A tyrosine, offering both an aromatic ring and a hydroxyl group, lies on one strand of the binding site of the target, a PH domain-containing protein from Flavobacteriales. The binder is a 92-residue minibinder that meets this site with two helices.

Target sequence: MKKDIFIPKVEDVAIAIVEEENQKKKEWMVYLLNMKNCSIKDTLVSSKGYGKINQKKKKTTFFSHYLDTLKSQSFKKIEMINESVFGLTNEFFLTYYIDGLIHDKKYIFLPESIIKENKTNIPMLNKKGIMIK

Starting binder: GLSEEERRREKREEEERERQLEWELRVYKRVLSIAQFLIEENEEELRRSPKNAKETRKKIRKLKKLVKNVKALIKWVKEELKEVRERLRGYQ

Folding the sequences together gives this model.
């Protein structure tokens, strides 16, 4: 029997970078949002930044997170992100499983795209930020 | 016998299947690398500081299961790619 190889499309799963205030301090937090009506399982997120700031090449530390399962219509914090890297390309690699099928997507936040003027309402969080879905 | 149009359609379908399998292989290998790194990191955490040892061991178990499943998928994709590529040689 021929196995049907098919690249599943990642839909309704977003990465949002949200400006929050914590004890008079503004900080930016990265969230993964599961806007699907099902759970996603064995969820892995990796992140890296690269590019130039002030004509100098920069790379951030590679980070990885095992987020386990995200229930339907839920979210999880991934990591705090510092404004000092917003001039870089910030790439997030996501994988998860639904019914034994792996899903994969790369989310790319372009240099200077994480700015207050670009903030929009983020679903489920009642907060403003920059979202790629 | 297939008609020339049918042969061209079948070839294009096999070429698309080859590209999908190659992409899947790359994704599985990346997942394997990340999962193995996370296992090592969590095992080191368990040795260095047994705080939250129960939760850390649970995470390690889930990651090891993921690794086992992904290794099996990698093997399957490699075998499937071999078969697809052999069929493609027949469409010269």
């Amino acid at each position: 029997m021929k196995k049907d190889i098919f690249i599943p499309k990642v839909e309704d799963v977003a990465i949002a970078i949200v400006e929050e205030e914590n004890q008079k301090k503004k900080e930016w937090m990265v969230y993964l949002l599961n806007m699907k009506n099902c759970s996603i399982k064995d969820t892995l997120v990796s992140s890296k930044g690269y590019g130039k700031i002030n004509q100098k090449k920069k790379k951030t530390t590679f980070f990885s997170h095992y987020l386990d399962t995200l229930k339907s219509q839920s979210f999880k914090k991934i990591e705090m992100i510092n404004e000092s890297v917003f001039g870089l390309t910030n790439e997030f690699f996501l994988t998860y499983y639904i019914d034994g099928l792996i899903h994969d997507k790369k989310y790319i936040f372009l240099p200077e795209s994480i700015i207050k003027e670009n903030k929009t309402n983020i679903p489920m969080l009642n907060k403003k930020g920059i979202m790629i879905k | 016998g297939l008609s020339e149009e049918e042969r061209r359609r079948e070839k294009r379908e096999e070429e698309e299947r080859e590209r999908q399998l190659e992409w899947e292989l790359r994704v599985y290998k990346r997942v394997l690398s990340i999962a193995q790194f996370l296992i090592e990191e969590n095992e080191e955490e368990l040795r260095r500081s047994p705080k939250n040892a129960k939760e850390t061991r649970k995470k390690i178990r889930k990651l090891k299961k993921l690794v086992k499943n992904v290794k099996a998928l990698i093997k399957w994709v490699k075998e499937e790619l071999k078969e697809v590529r052999e069929r493609l040689r027949g469409y010269q």

That tyrosine is the target's Tyr97. The strands of the site also carry Leu44, Tyr66, Phe93, Thr95 and Ile102, while an N-terminal loop supplies Ile5, Phe6 and Ile7. All structures and binding changes described here are computed, and none has been checked by experiment. Each variant places one mutation in the running best, which is initially the starting binder.

## Variant 1: Val27Glu

Val27Glu replaces a helix 1 valine that rests against the target's Ile102 and Asp104. As long as it is included, the binder is predicted to fall far short of the running best. The variant cannot be placed on the target with confidence, so its contacts are unknown. A carboxylate is probably unwelcome between a nonpolar side chain and another acid, and Val27 stays.

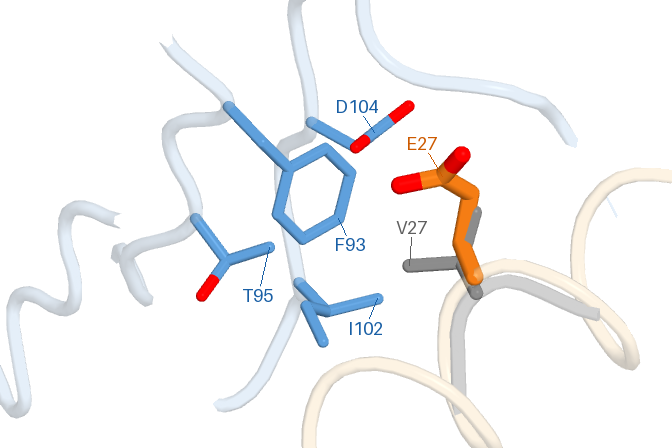
Val27Glu, laid onto the earlier design's pose near target Phe93, Thr95, Ile102 and Asp104, with the old side chain gray, the new one orange and target residues blue. Dashes in these pictures mark polar contacts in a single prediction; the text goes by what most predictions agree on, which may be fewer bonds.

## Variant 2: Gln20Phe

Gln20Phe changes a helix 1 glutamine that only grazes the target's Ile5, Phe6 and Ile7. Introduced into the binder, it gives a greatly improved predicted affinity. The phenylalanine settles against all three residues, suggesting that this nonpolar stretch of loop suits a broad ring better than an amide. The variant becomes the running best.

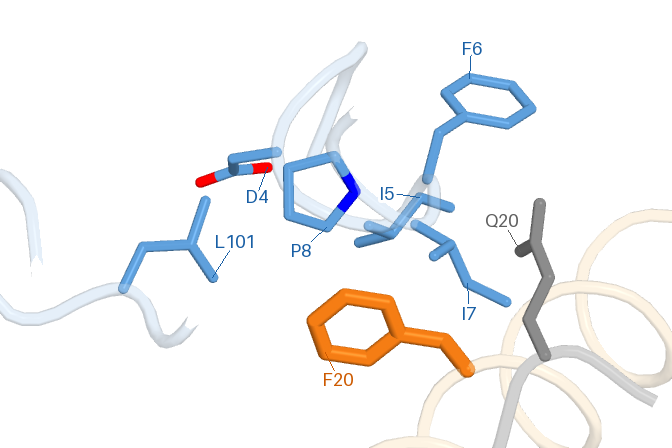
Gln20Phe beside target residues Asp4 to Pro8 and Leu101.

## Variant 3: Leu66Val

Leu66Val shortens a helix 2 side chain that, in the running best, lies against the target's Asp42. The prediction is a better binder. Valine keeps the same contact, so the contacts do not explain the gain. The mutation is carried forward alongside Gln20Phe.

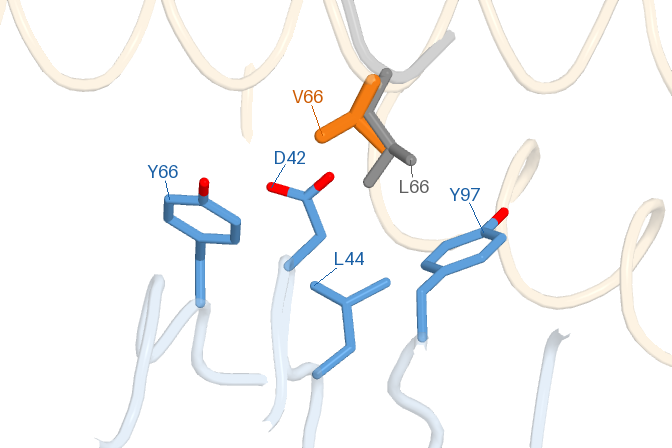
Leu66Val with target Asp42, Leu44, Tyr66 and Tyr97.

## Variant 4: Glu24Ala

Glu24Ala trims a helix 1 glutamate that brushes the target's Leu101 and Ile102. The variant keeps about the same computed affinity. Alanine makes no lasting contact with the target, which suggests that the glutamate's light touch contributes little. The mutation is not kept.

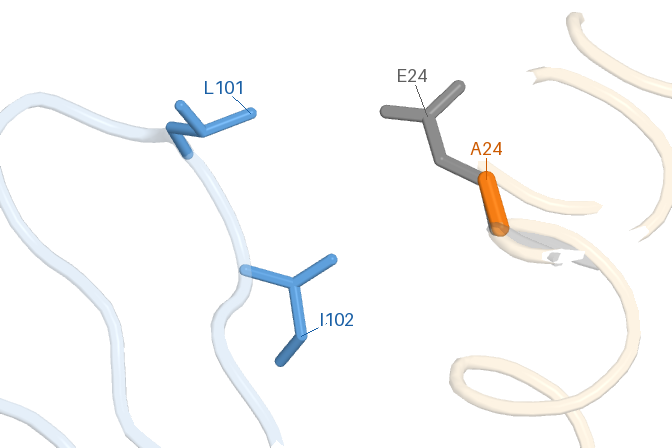
Glu24Ala near target Leu101 and Ile102.

## Variant 5: Val70Tyr

Val70Tyr puts a large ring on helix 2, where valine just reaches the target's Tyr97. In this model, it appears to leave the binder much worse at binding the target.

The new tyrosine packs against target Tyr97 and hydrogen-bonds to it, but binder Val31, Leu38 and Lys62 lose their packing with target Leu44, Tyr66 and Asp68, respectively. Binder Ile34 gains target Phe93, while binder Arg30 comes close to the like charges of target Lys48 and Lys106. The ring seems to make room for itself by shifting the wider interface. Val70 stays.

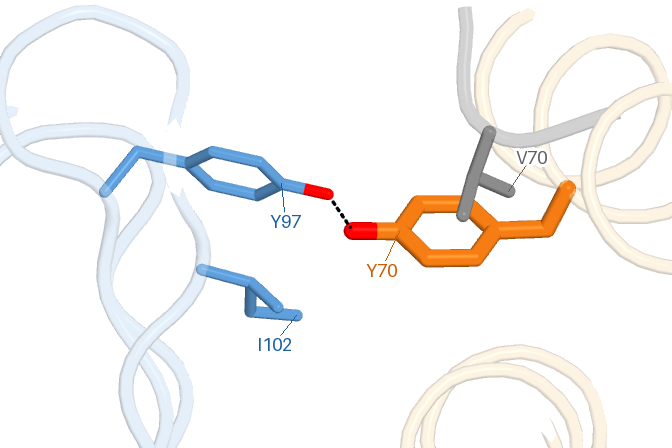
Val70Tyr with target Tyr97 and Ile102.

## Variant 6: Arg17Lys

Arg17Lys keeps the positive charge at a helix 1 position in marginal contact with the target's Ile5. The computed verdict is neutral. Lysine finds no steady partner, and arginine apparently has little to lose in this background. The running best retains Arg17.

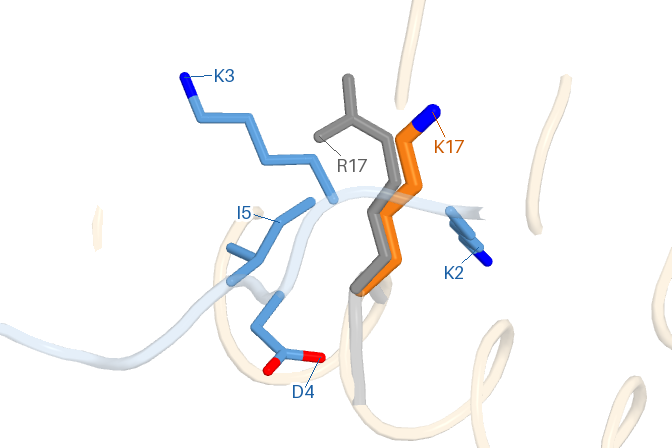
Arg17Lys beside target Lys2, Lys3, Asp4 and Ile5.

## Variant 7: Val70Ile

Val70Ile adds one carbon to the helix 2 valine that skims the target's Tyr97. With it included, the binder is expected to underperform the running best.

Isoleucine engages Tyr97 no more firmly, and binder Lys62 and Val66 lose their packing with target Asp68 and Asp42. As with tyrosine, binder Ile34 gains target Phe93 and binder Arg30 nears target Lys106. Both larger residues disturb contacts elsewhere, so space here is probably limited. Valine is retained.

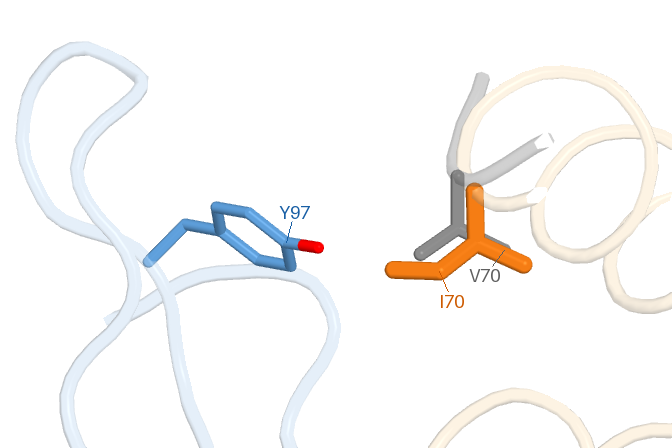
Val70Ile next to target Tyr97.

## Variant 8: Val31Asn

Val31Asn places an amide on helix 1, where valine sits against the target's Leu44 and Thr95. Once introduced, it gives a severely compromised predicted affinity.

Asparagine hydrogen-bonds to target Thr95 and Tyr97 and touches Ile102, but the valine's packing is gone, as is the hydrogen bond from binder Trp23 to target Asp104. The new bonds probably fail to repay these losses and the cost of stripping water from an amide. Val31 stays.

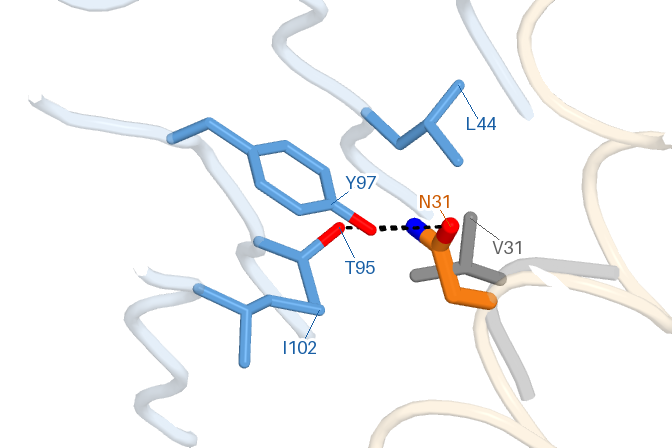
Val31Asn among target Leu44, Thr95, Tyr97 and Ile102.

## Variant 9: Glu14Gln

Glu14Gln removes a charge from a helix 1 position with no stable target contact. The modelled binder is likely on par with the running best. Glutamine does not engage the target either, consistent with a position outside the interface, and it is not adopted.

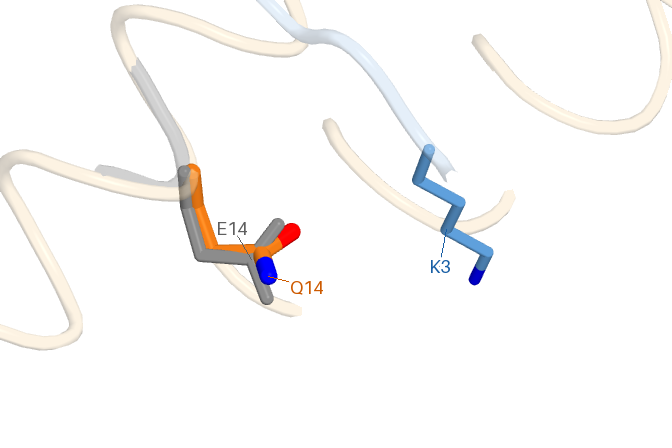
Glu14Gln with target Lys3.

## Variant 10: Arg30Leu

Arg30Leu replaces a helix 1 arginine that leans on the target's Phe93. The variant holds its predicted affinity. Leucine lies against the same ring, so the contact may need only the aliphatic carbons that both side chains supply. The running best is unchanged.

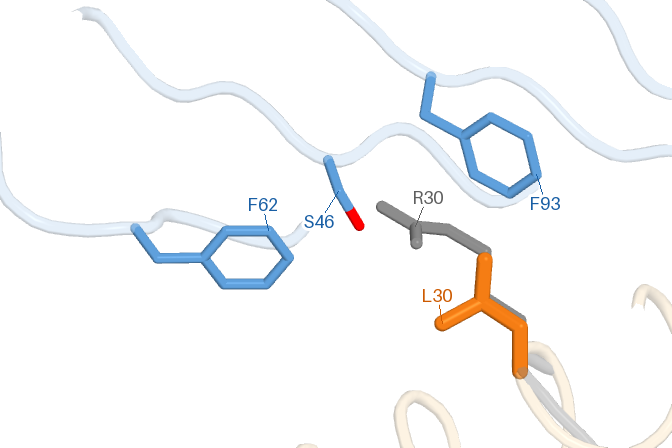
Arg30Leu near target Ser46, Phe62 and Phe93.

## Variant 11: Trp76Gln

Trp76Gln removes a helix 2 tryptophan that touches the target's Lys3 and Ile5 in the starting complex but has no steady partner in the running best. In the model, it appears to make the binder better at binding the target.

Glutamine also makes no steady contact. However, binder Arg17 now packs against target Ile5 and hydrogen-bonds to the backbone of Asp4, and binder Val66 reaches target Tyr66. The benefit seems indirect, perhaps a small adjustment in how the helices sit. The mutation joins Gln20Phe/Leu66Val in the running best.

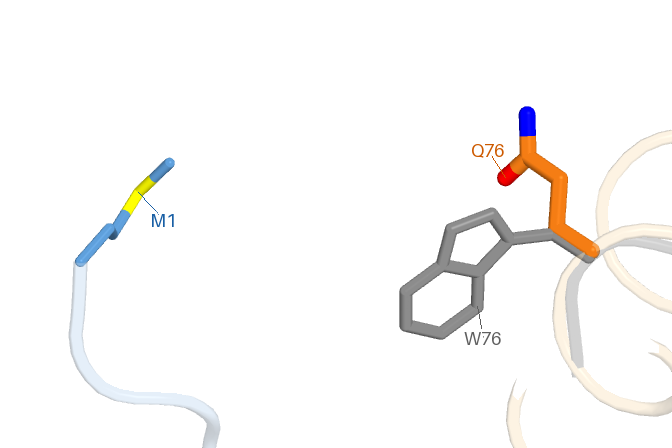
Trp76Gln with target Met1.

## Variant 12: Phe20Leu

Phe20Leu exchanges the helix 1 ring that spans the target's Asp4, Ile5, Phe6 and Ile7 for a smaller nonpolar group. The predicted verdict is a loss. Leucine holds only Ile7, binder Arg17 loses its bond to the target backbone, and binder Val66 parts from target Tyr66. Hydrophobicity alone seems insufficient without the ring's breadth, and Phe20 stays.

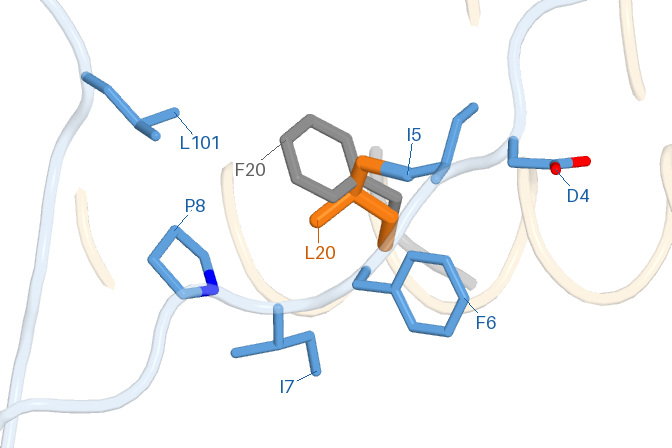
Phe20Leu beside target residues Asp4 to Pro8 and Leu101.

## Variant 13: Leu38His

Leu38His brings a polar ring to helix 1, where leucine contacts the target's Ser64 and Tyr66. As long as it is present, the binder is predicted to trail the running best.

Histidine touches and hydrogen-bonds to Ser64 but gives up Tyr66. Binder Ile34 gains target Ser46 and Phe93, and binder Phe37 gains target Phe62. Against that, binder Trp23 loses its hydrogen bond to target Asp104, and binder Lys62 and Val66 lose packing with target Asp68 and Asp42. The rearrangement apparently costs more than it returns, and Leu38 is kept.

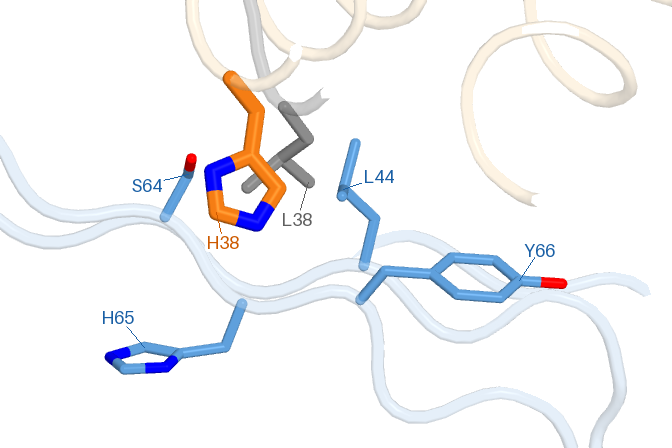
Leu38His with target Leu44, Ser64, His65 and Tyr66.

## Variant 14: Phe20Gln

Phe20Gln restores the starting glutamine in place of the ring that covers target residues Asp4 to Ile7. The variant loses predicted affinity. Glutamine contacts only Ile5 and Phe6, and as with leucine, binder Arg17 loses its backbone hydrogen bond and binder Val66 its contact with target Tyr66. This again points to the value of covering the loop broadly. Phe20 remains.

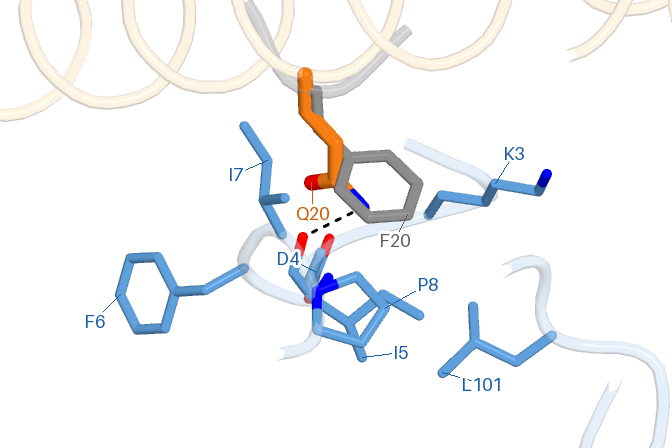
Phe20Gln beside target residues Lys3 to Pro8 and Leu101.

## Variant 15: Leu73Val

Leu73Val shortens a helix 2 leucine that lightly touches the target's Tyr97. As modelled, it appears to leave the binder worse at binding the target.

Valine has no steady target contact. Binder Val66 loses target Tyr66, binder Arg30 approaches the like charge of target Lys106, and binder Ile34 gains target Phe93. Leucine may help position helix 2 through its greater reach or its stronger helical preference. It is retained.

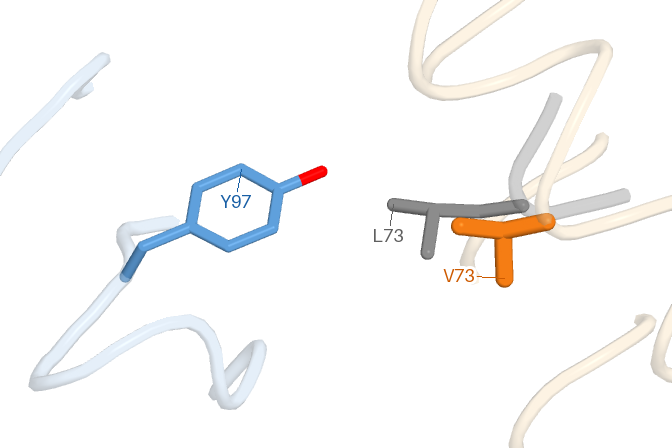
Leu73Val near target Tyr97.

## Variant 16: Tyr28Arg

Tyr28Arg substitutes a flexible, charged side chain for a helix 1 ring nestled against the target's Tyr97 and Ile102. The computed verdict is a large loss.

Arginine hydrogen-bonds to Tyr97 but reproduces neither packing contact. Binder Trp23 also loses target Ile102, and binder Val66 loses target Asp42 and Tyr66, although binder Ile34 gains target Ser46 and Phe93. The tyrosine probably provides nonpolar cover that a hydrogen bond cannot replace, and it stays.

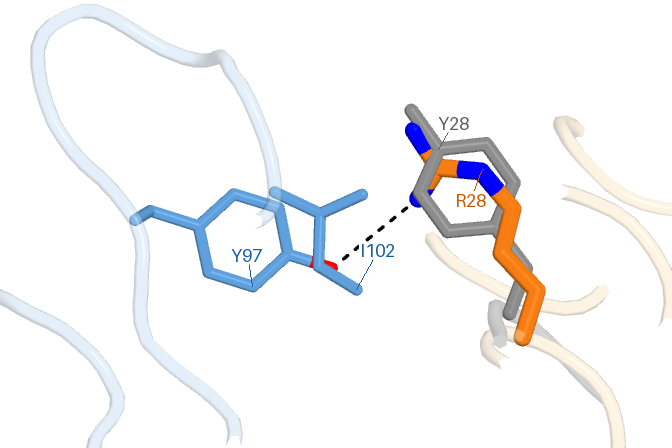
Tyr28Arg with target Tyr97 and Ile102.

## What the target wants

The best design overall is Gln20Phe/Leu66Val/Trp76Gln. It is predicted to bind far better than the start, with a confidently modelled interface.

Final binder: GLSEEERRREKREEEERERFLEWELRVYKRVLSIAQFLIEENEEELRRSPKNAKETRKKIRKLKKVVKNVKALIKQVKEELKEVRERLRGYQ

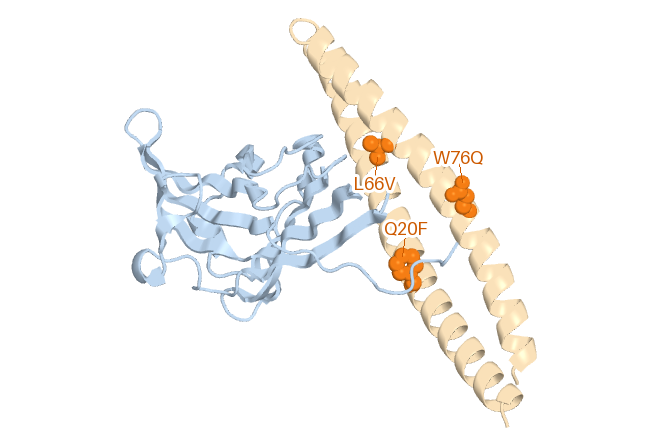
The final complex, with the target pale blue, the binder pale orange and the Gln20Phe/Leu66Val/Trp76Gln side chains as orange spheres.

The predictions favor a largely nonpolar face on helix 1. Of the residues tried at binder position 20, phenylalanine best covers the target's N-terminal loop. Over the strands, they favor compact nonpolar side chains at binder positions 27 and 31, an aromatic ring at 28 against target Tyr97 and Ile102, and leucine at 38 against target Ser64 and Tyr66. Binder Trp23, which hydrogen-bonds to target Asp104, and binder Ile34, which touches target Leu44, also belong to this face but are untested.

On helix 2, binder Lys62, Leu63 and Val66 gather around target Tyr66, and Lys62 forms a salt bridge with target Asp68. The models prefer valine at binder positions 66 and 70, leucine at 73, and glutamine over tryptophan at 76, even though the last three positions have little or no direct contact. Binder positions 14, 17, 24 and 30 each tolerate the one substitution tried.

The predictions argue against charged or more polar replacements at binder positions 27, 28, 31 and 38, and against extra bulk at 70. A new hydrogen bond is a poor guide on its own: Val70Tyr, Val31Asn and Tyr28Arg each make one to target Tyr97, yet each gives up existing packing and is predicted to bind far worse.